# Changing a minibinder against nucleoside 2-deoxyribosyltransferase

The binder covers an acidic surface of loops and helices, interspersed with hydrophobic side chains, on nucleoside 2-deoxyribosyltransferase from Halobacteria. It has 94 residues and meets the target mainly through its second and third helices. Nothing here is measured in a laboratory: structures and outcomes alike are computed.

Target sequence: MVHKLDMRIYFAAPLFCEAETTYNERVCGMLEERGHSVFLPQRDGYENLDDLLDDPDIDSVDEAKNEIFQLDRREILNADLLTAILDGQVPDEGVAVEIGIAHENDIPAIGLKTDQRNDPLNAMVFSPLEELTGSPAELVEAVQHYD

Starting binder: MSEGEKLTKEEIKERLKIVYELFKALEEAKFDAEEEGRRSLRLYRMLRRARRQARRQGLDDDEEIKELVREAREAKDEFMAKRKREVMEERARR

Folding the sequences together gives this model.
Amino acid sequence: MVHKLDMRIYFAAPLFCEAETTYNERVCGMLEERGHSVFLPQRDGYENLDDLLDDPDIDSVDEAKNEIFQLDRREILNADLLTAILDGQVPDEGVAVEIGIAHENDIPAIGLKTDQRNDPLNAMVFSPLEELTGSPAELVEAVQHYD
Amino acid sequence: MSEGEKLTKEEIKERLKIVYELFKALEEAKFDAEEEGRRSLRLYRMLRRARRQARRQGLDDDEEIKELVREAREAKDEFMAKRKREVMEERARR
Repeated sequence: MVHKLDMRIYFAAPLFCEAETTYNERVCGMLEERGHSVFLPQRDGYENLDDLLDDPDIDSVDEAKNEIFQLDRREILNADLLTAILDGQVPDEGVAVEIGIAHENDIPAIGLKTDQRNDPLNAMVFSPLEELTGSPAELVEAVQHYD
Repeated sequence: MSEGEKLTKEEIKERLKIVYELFKALEEAKFDAEEEGRRSLRLYRMLRRARRQARRQGLDDDEEIKELVREAREAKDEFMAKRKREVMEERARR
């Protein structure tokens, strides 16, 4: 059997409250248990603007925001796959942008949406996805199809 | 930065043509979901690498390269749409 290669995954998700960050950590852990390398922005990226504003090389809020964007963009471009948490009354706008970056750069994206309050996703969010899964277990299974 | 390889324009064109042909062949093949996904990931990587190499060499404005990229990406998008429909229909039947 050919030796399996680790996939690099960019974990796109909202991270603005404890419920979101805790959920993201759990789902990320499920992917990492399968041997994948996951970039989780809340853990591996810049956690907040204040950390960047303490950097003596960062001169403004706009520059700090650009540093966040450029890191995340670079990590998407280095990924084999993007996973996107799409729960919420509407998809997070940052996640939608990251899906667009991935699609334009031929990086497959898989969505996870457990929130059943909303009707079908907007075409700009749904159409770029390789598939949309309804549970963390389904997400892990879908990712395995690319292994 | 990640790869230092330099390819001729003709080598880049050949890689883009191969990606096109492999997506068309994969779309017609009858692999199970795991094998299909694995094969498609390799084609995504080939496409990204070829596009990155063209960009590094200032060829992203070259008309022949642009057309081959467009064709390869169209084949990828057609494959993706078909696979997405099949995978989601299969999941719904479970």

Each variant changes the binder and is compared with the incumbent, the best design so far.

## p.Tyr44His and p.Val87Thr

What do these changes do to predicted affinity?

Result: They raise it, and both are carried forward. On helix 2, Tyr44 packs against the target's Asp106, Pro108 and Glu130, hydrogen bonding to the last. The smaller histidine trades Glu130 for Ile107, while binder Ser40 and Arg83 take up contacts with Glu130. On helix 3, Val87 only grazes target Glu131, whereas threonine rests against it, perhaps suiting this polar spot. Binder Arg48 and Arg91 each lose a salt bridge, and neither change can be credited alone.

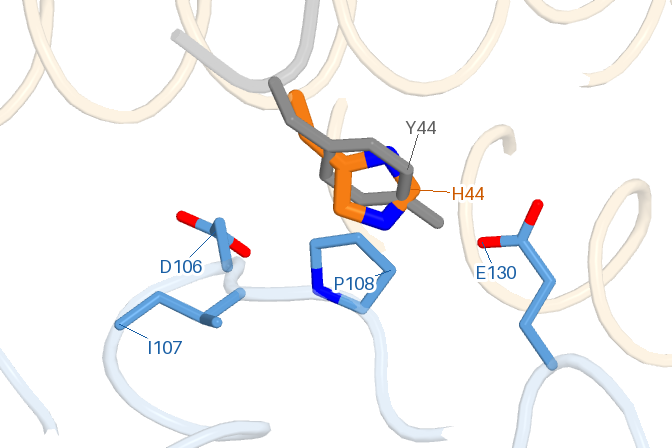
Close-up of p.Tyr44His, old side chain gray and new orange, with target Asp106, Ile107, Pro108 and Glu130 in blue. These views use one predicted model apiece and draw its polar contacts as dashes; the description keeps to bonds found in a majority of the models.

## p.Arg83Phe and p.Arg91Tyr

Does this pair strengthen or weaken the modelled complex?

Result: It weakens it greatly, leaving no reliable pose. On helix 3, Arg83 forms salt bridges with target Glu130 and Glu131 and hydrogen bonds with His145 and Tyr146. Arg91 also pairs with Glu131. Neutral aromatic rings probably cannot replace these charges.

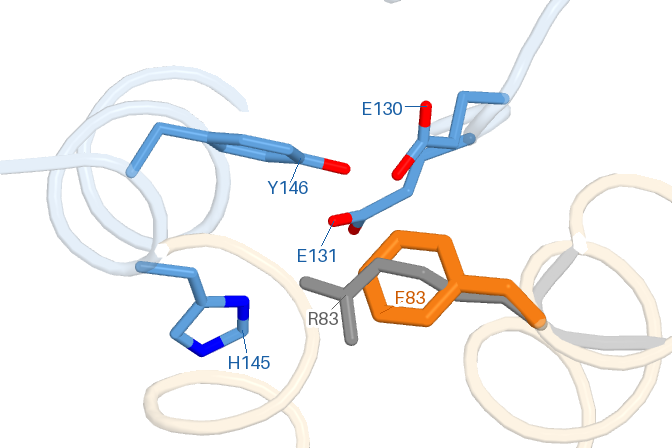
p.Arg83Phe laid onto the incumbent's pose, beside target Glu130, Glu131, His145 and Tyr146.

## p.Glu34Ala and p.Met80Lys

What affinity change is expected?

Result: A large decrease. Alanine keeps Glu34's contact with target His145. Lysine keeps Met80's packing on target Glu130, adds Pro128 and Leu129, and hydrogen bonds to the Pro128 backbone. Elsewhere, binder His44 gains a hydrogen bond to Glu130, while binder Ser40 and Asp77 lose theirs to target Glu130 and His103. These mixed shifts do not explain so large a drop.

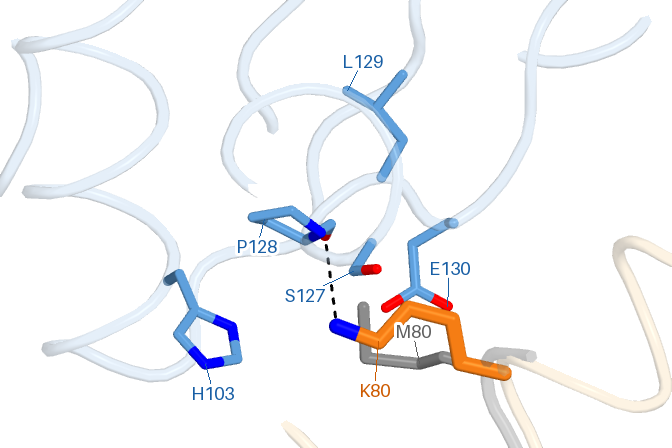
p.Met80Lys with target His103, Pro128, Leu129 and Glu130.

## p.Arg83Asp and p.Lys84Arg

What is the predicted effect on binding?

Result: Decline, and a steep one, with no dependable placement. Aspartate puts a negative charge where Arg83 pairs with two target glutamates, so repulsion is plausible. Lys84 hydrogen bonds to the target backbone at Phe126, Ser127 and Leu129. Arginine preserves its charge, but its separate effect is unknown.

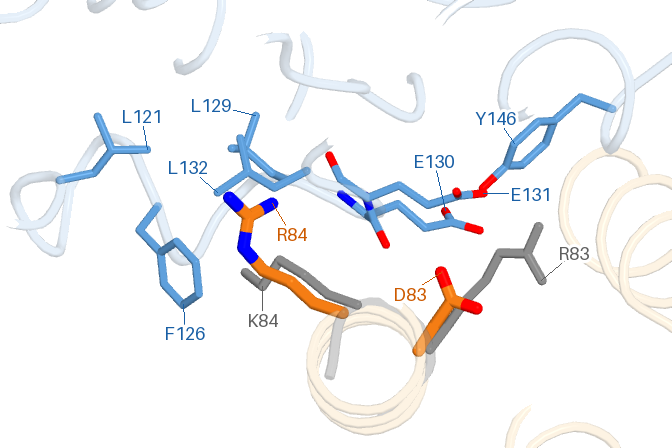
p.Arg83Asp and p.Lys84Arg laid onto the incumbent's pose, near target Phe126, Leu129, Glu130 and Glu131.

## p.Arg83Lys and p.Arg94Lys

What happens to computed affinity?

Result: It falls sharply, and the binder's position becomes uncertain. Arg94, at the binder's tip, forms a salt bridge with target Glu141. Both changes retain positive charge, so the reach or branched hydrogen bonding of arginine may matter at one or both sites.

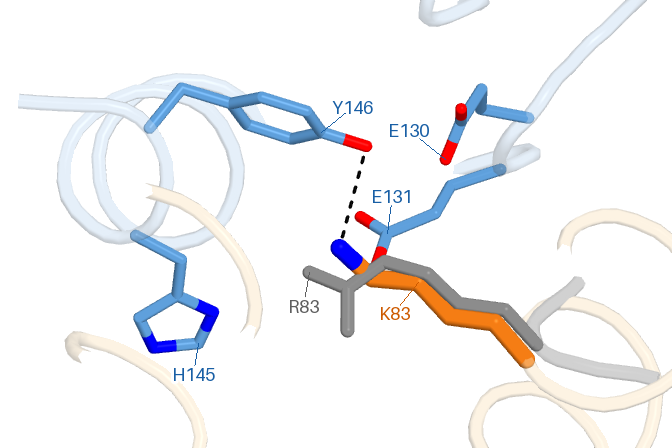
p.Arg83Lys with target Glu130, Glu131, His145 and Tyr146.

## p.Arg48Val and p.Met88Gly

Is the predicted complex stronger or weaker?

Result: Much weaker, with no credible pose. From helix 2, Arg48 hydrogen bonds to the target backbone at Leu77 and Asn105, which valine's side chain cannot do. Met88 lies against target Phe126 and Leu132. Glycine removes that hydrophobic cover and may loosen helix 3.

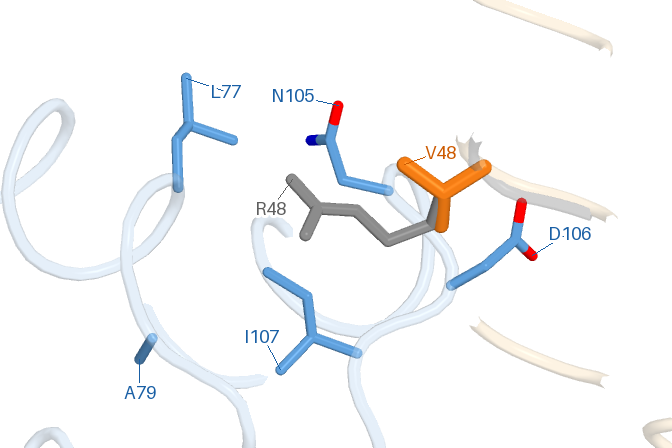
p.Arg48Val laid onto the incumbent's pose, near target Leu77, Asn105, Asp106 and Ile107.

## p.Arg38Lys and p.Arg83Lys

Which way is affinity expected to move?

Result: Far down, and no arrangement is convincing. Arg38 on helix 2 touches target Asp147 and shares a backbone hydrogen bond with His145, which lysine could in principle keep. Suspicion therefore falls again on Lys83, although it is not isolated.

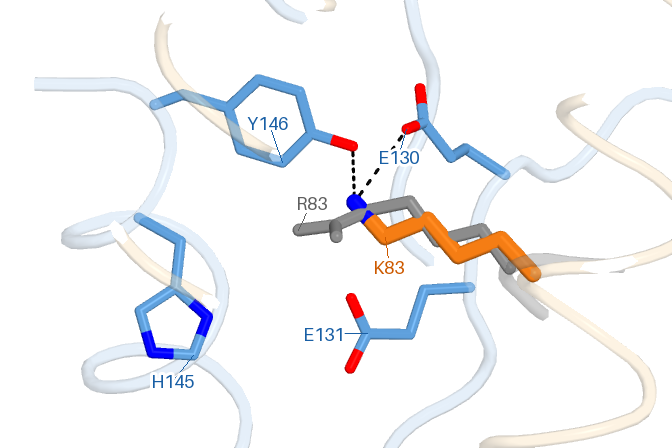
p.Arg83Lys beside target Glu130, Glu131, His145 and Tyr146.

## p.Ala54Val and p.Lys84Arg

What verdict describes the modelled effect on binding?

Result: Improvement, and both changes join the incumbent. Position 54, on helix 2, makes no lasting target contact before or after. Arg84 keeps most of lysine's contacts along the target's Phe126 to Glu130 stretch, but loses the Phe126 hydrogen bond and Glu131 packing. Binder Leu41 and Lys76 gain packing on target Met7 and Asp106, respectively. The contacts do not clearly explain the gain, but arginine's acceptance here points to Asp83 as the earlier problem.

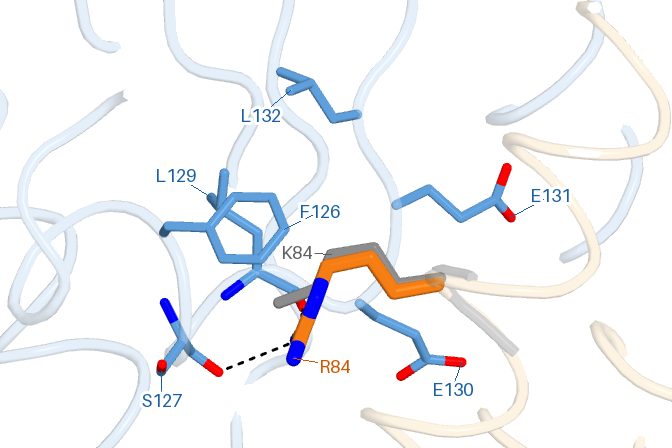
p.Lys84Arg with target Phe126, Ser127, Leu129 and Glu130.

## p.Arg83Phe and p.Arg91Tyr

What does this pair do to the new incumbent's predicted affinity?

Result: It reduces it greatly, again without a trustworthy pose. Both arginines still form salt bridges with target Glu131 in the incumbent, and Arg83 also with Glu130. Neighboring Arg84 apparently cannot compensate for their removal.

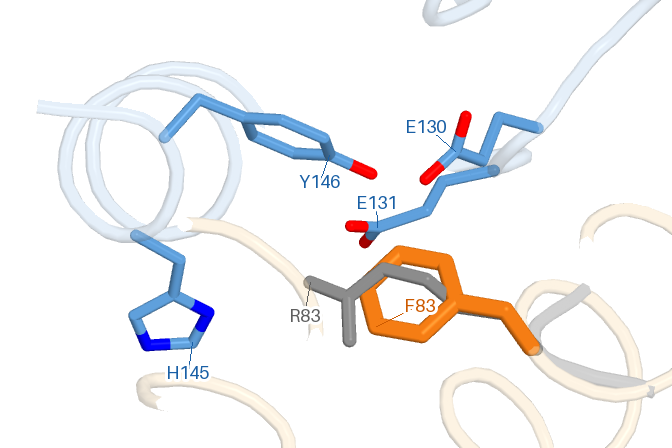
p.Arg83Phe laid onto the new incumbent's pose, near target Glu130, Glu131, His145 and Tyr146.

## p.Leu41Ala and p.Arg73Val

Do these changes strengthen or weaken the computed complex?

Result: They weaken it severely, and docking is unresolved. Leu41 nestles against target Met7, Asp80 and Tyr146, where alanine would probably leave a gap. On helix 3, valine cannot reproduce Arg73's salt bridges to target Glu104 and Asp106.

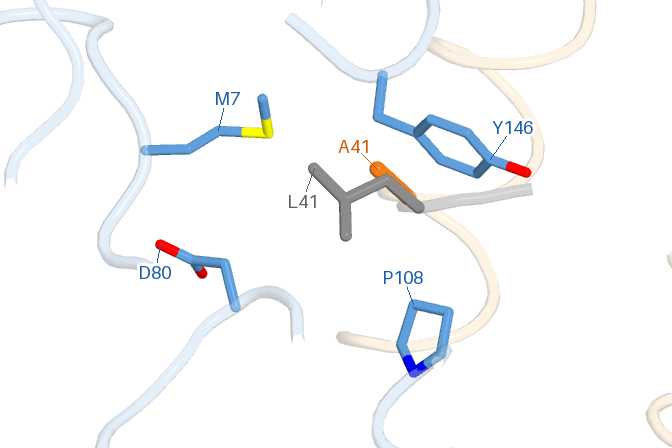
p.Leu41Ala laid onto the incumbent's pose, among target Met7, Asp80, Pro108 and Tyr146.

## p.Ser40His and p.Arg91Gln

What is the expected change in affinity?

Result: A large decrease, with no secure placement. Ser40 on helix 2 hydrogen bonds to target Glu130, and histidine may be too bulky there. Glutamine is polar but lacks the charge behind Arg91's salt bridge to target Glu131.

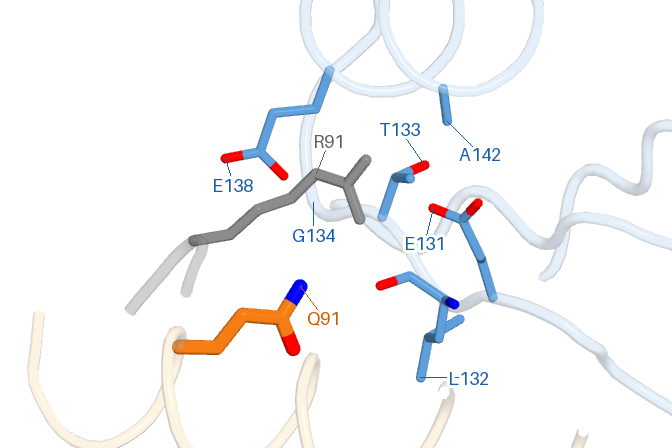
p.Arg91Gln laid onto the incumbent's pose, near target Glu131, Leu132 and Glu138.

## p.Glu34Met and p.Arg51Gln

How does predicted binding respond?

Result: Decline, a large one that leaves the pose in doubt. Glu34 lies against target His145, while Arg51 on helix 2 forms salt bridges with Glu104 and Asp106. Losing that positive charge is a plausible cause, yet both variants that replace Glu34 fare badly, so it may matter too.

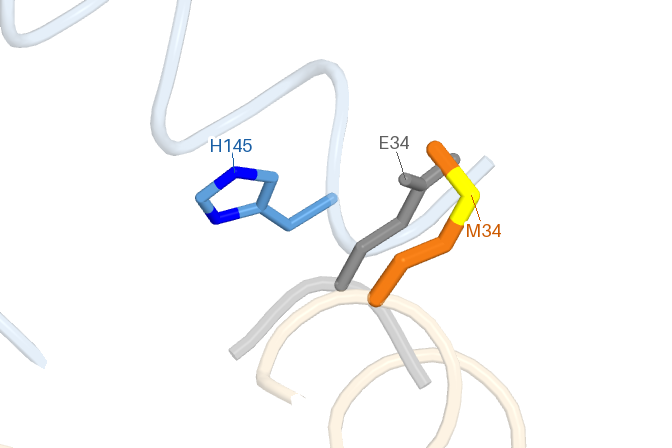
p.Glu34Met laid onto the incumbent's pose, beside target His145.

## p.Leu41Met and p.Leu47Glu

How do these changes affect modelled affinity?

Result: They reduce it heavily, and no pose is dependable. Methionine stays hydrophobic but may fit against target Met7 and Tyr146 less well than branched leucine. Leu47 on helix 2 rests on target Asp106, which would probably repel glutamate.

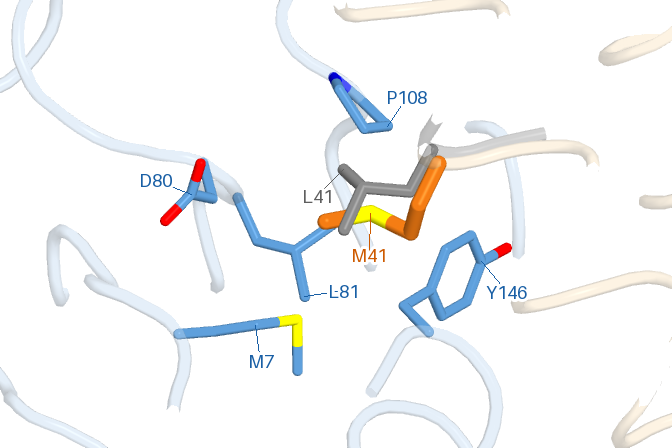
p.Leu41Met laid onto the incumbent's pose, among target Met7, Asp80, Pro108 and Tyr146.

## p.Leu41Tyr and p.Arg94Tyr

Does the predicted complex grow stronger or weaker?

Result: Far weaker, with the binder's location unclear. Tyr41 may crowd target Met7 and Tyr146, and Tyr94 cannot form a salt bridge with target Glu141. Smaller, more flexible and larger replacements for Leu41 all fare poorly, suggesting a shape preference, though each has a companion change.

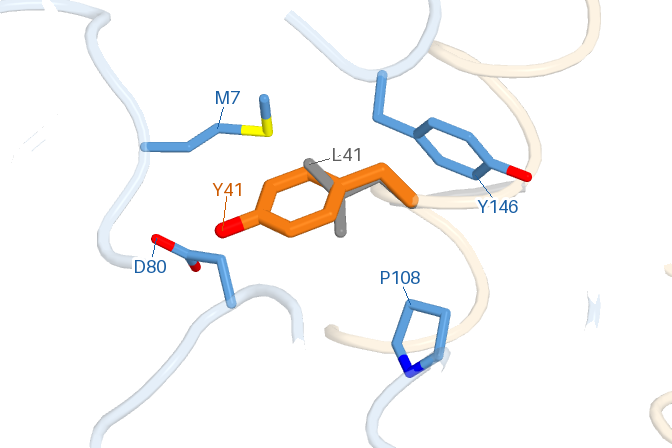
p.Leu41Tyr laid onto the incumbent's pose, among target Met7, Asp80, Pro108 and Tyr146.

## p.Arg48Met and p.Arg83Asn

What shift in affinity is expected?

Result: A large decrease, without a believable pose. Methionine is long but cannot donate Arg48's hydrogen bonds to the target backbone, now at Leu77, Ala79 and Asn105. Short, neutral asparagine cannot supply Arg83's salt bridges. Either loss could be responsible.

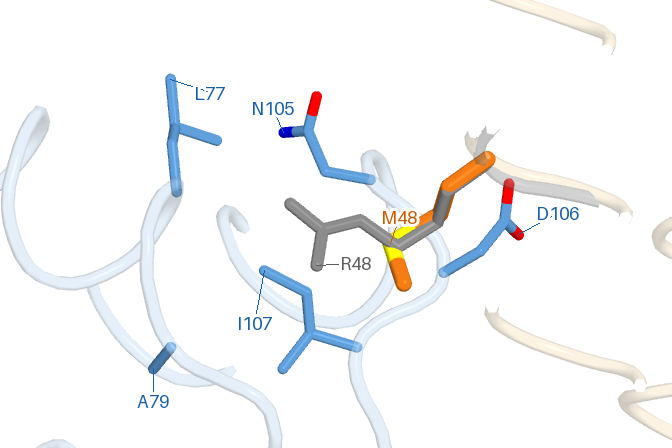
p.Arg48Met laid onto the incumbent's pose, near target Leu77, Ala79, Asn105 and Asp106.

## p.Gly37Lys and p.Arg84Tyr

Which word sums up the computed effect on binding?

Result: Decline, again large and with no settled placement. Gly37 on helix 2 just brushes target His145 and Tyr146, where lysine may lack room. Tyrosine probably cannot match Arg84's hydrogen bonds to the target backbone at Ser127 and Leu129.

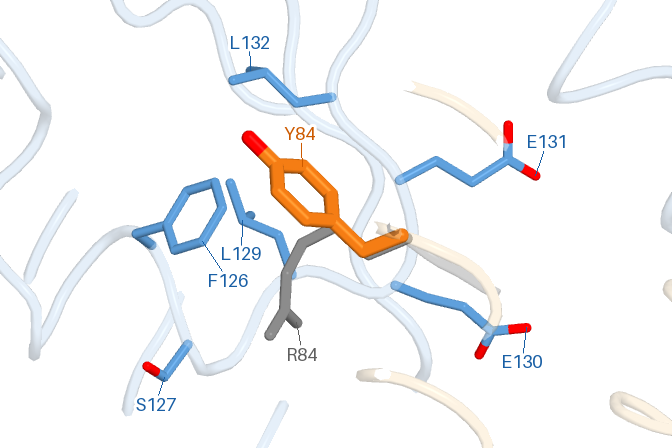
p.Arg84Tyr laid onto the incumbent's pose, near target Phe126, Ser127, Leu129 and Glu130.

## The final design

The best design carries p.Tyr44His, p.Ala54Val, p.Lys84Arg and p.Val87Thr. It is predicted to bind far better than the start, with a confidently modelled interface.

Final binder: MSEGEKLTKEEIKERLKIVYELFKALEEAKFDAEEEGRRSLRLHRMLRRARRQVRRQGLDDDEEIKELVREAREAKDEFMAKRRRETMEERARR

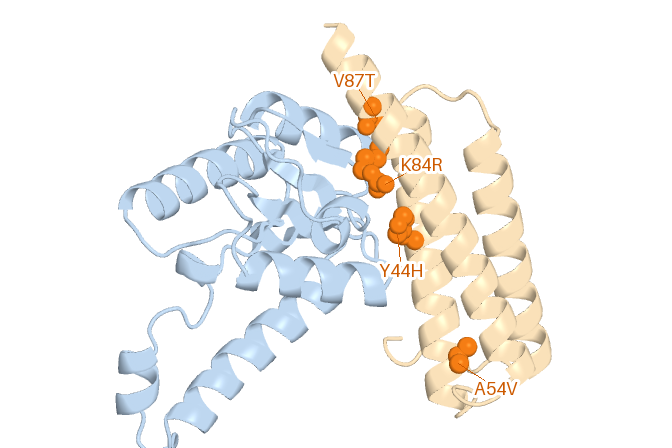
The final complex, target pale blue and binder pale orange, with side chains that differ from the start as orange spheres.

## What does this target want from a binder?

The predictions favor arginines facing its acidic patches: binder Arg51 and Arg73 at target Glu104 and Asp106, Arg83 at Glu130 and Glu131, Arg91 at Glu131, and Arg94 at Glu141. They also favor long hydrogen bond donors, Arg48 and Arg84, reaching the target's backbone.

Among these charges, the preferred binder has hydrophobic Leu41 against target Met7 and Tyr146, and Met88 against Phe126 and Leu132. It keeps positions 37 and 40 small, with histidine at 44 and threonine at 87.

Since all changes come in pairs, each individual preference is an inference. The predictions argue against resizing Leu41, placing acids opposite the target's acids, and neutralizing the interface arginines. Above all they disfavor replacing Arg83, even with lysine.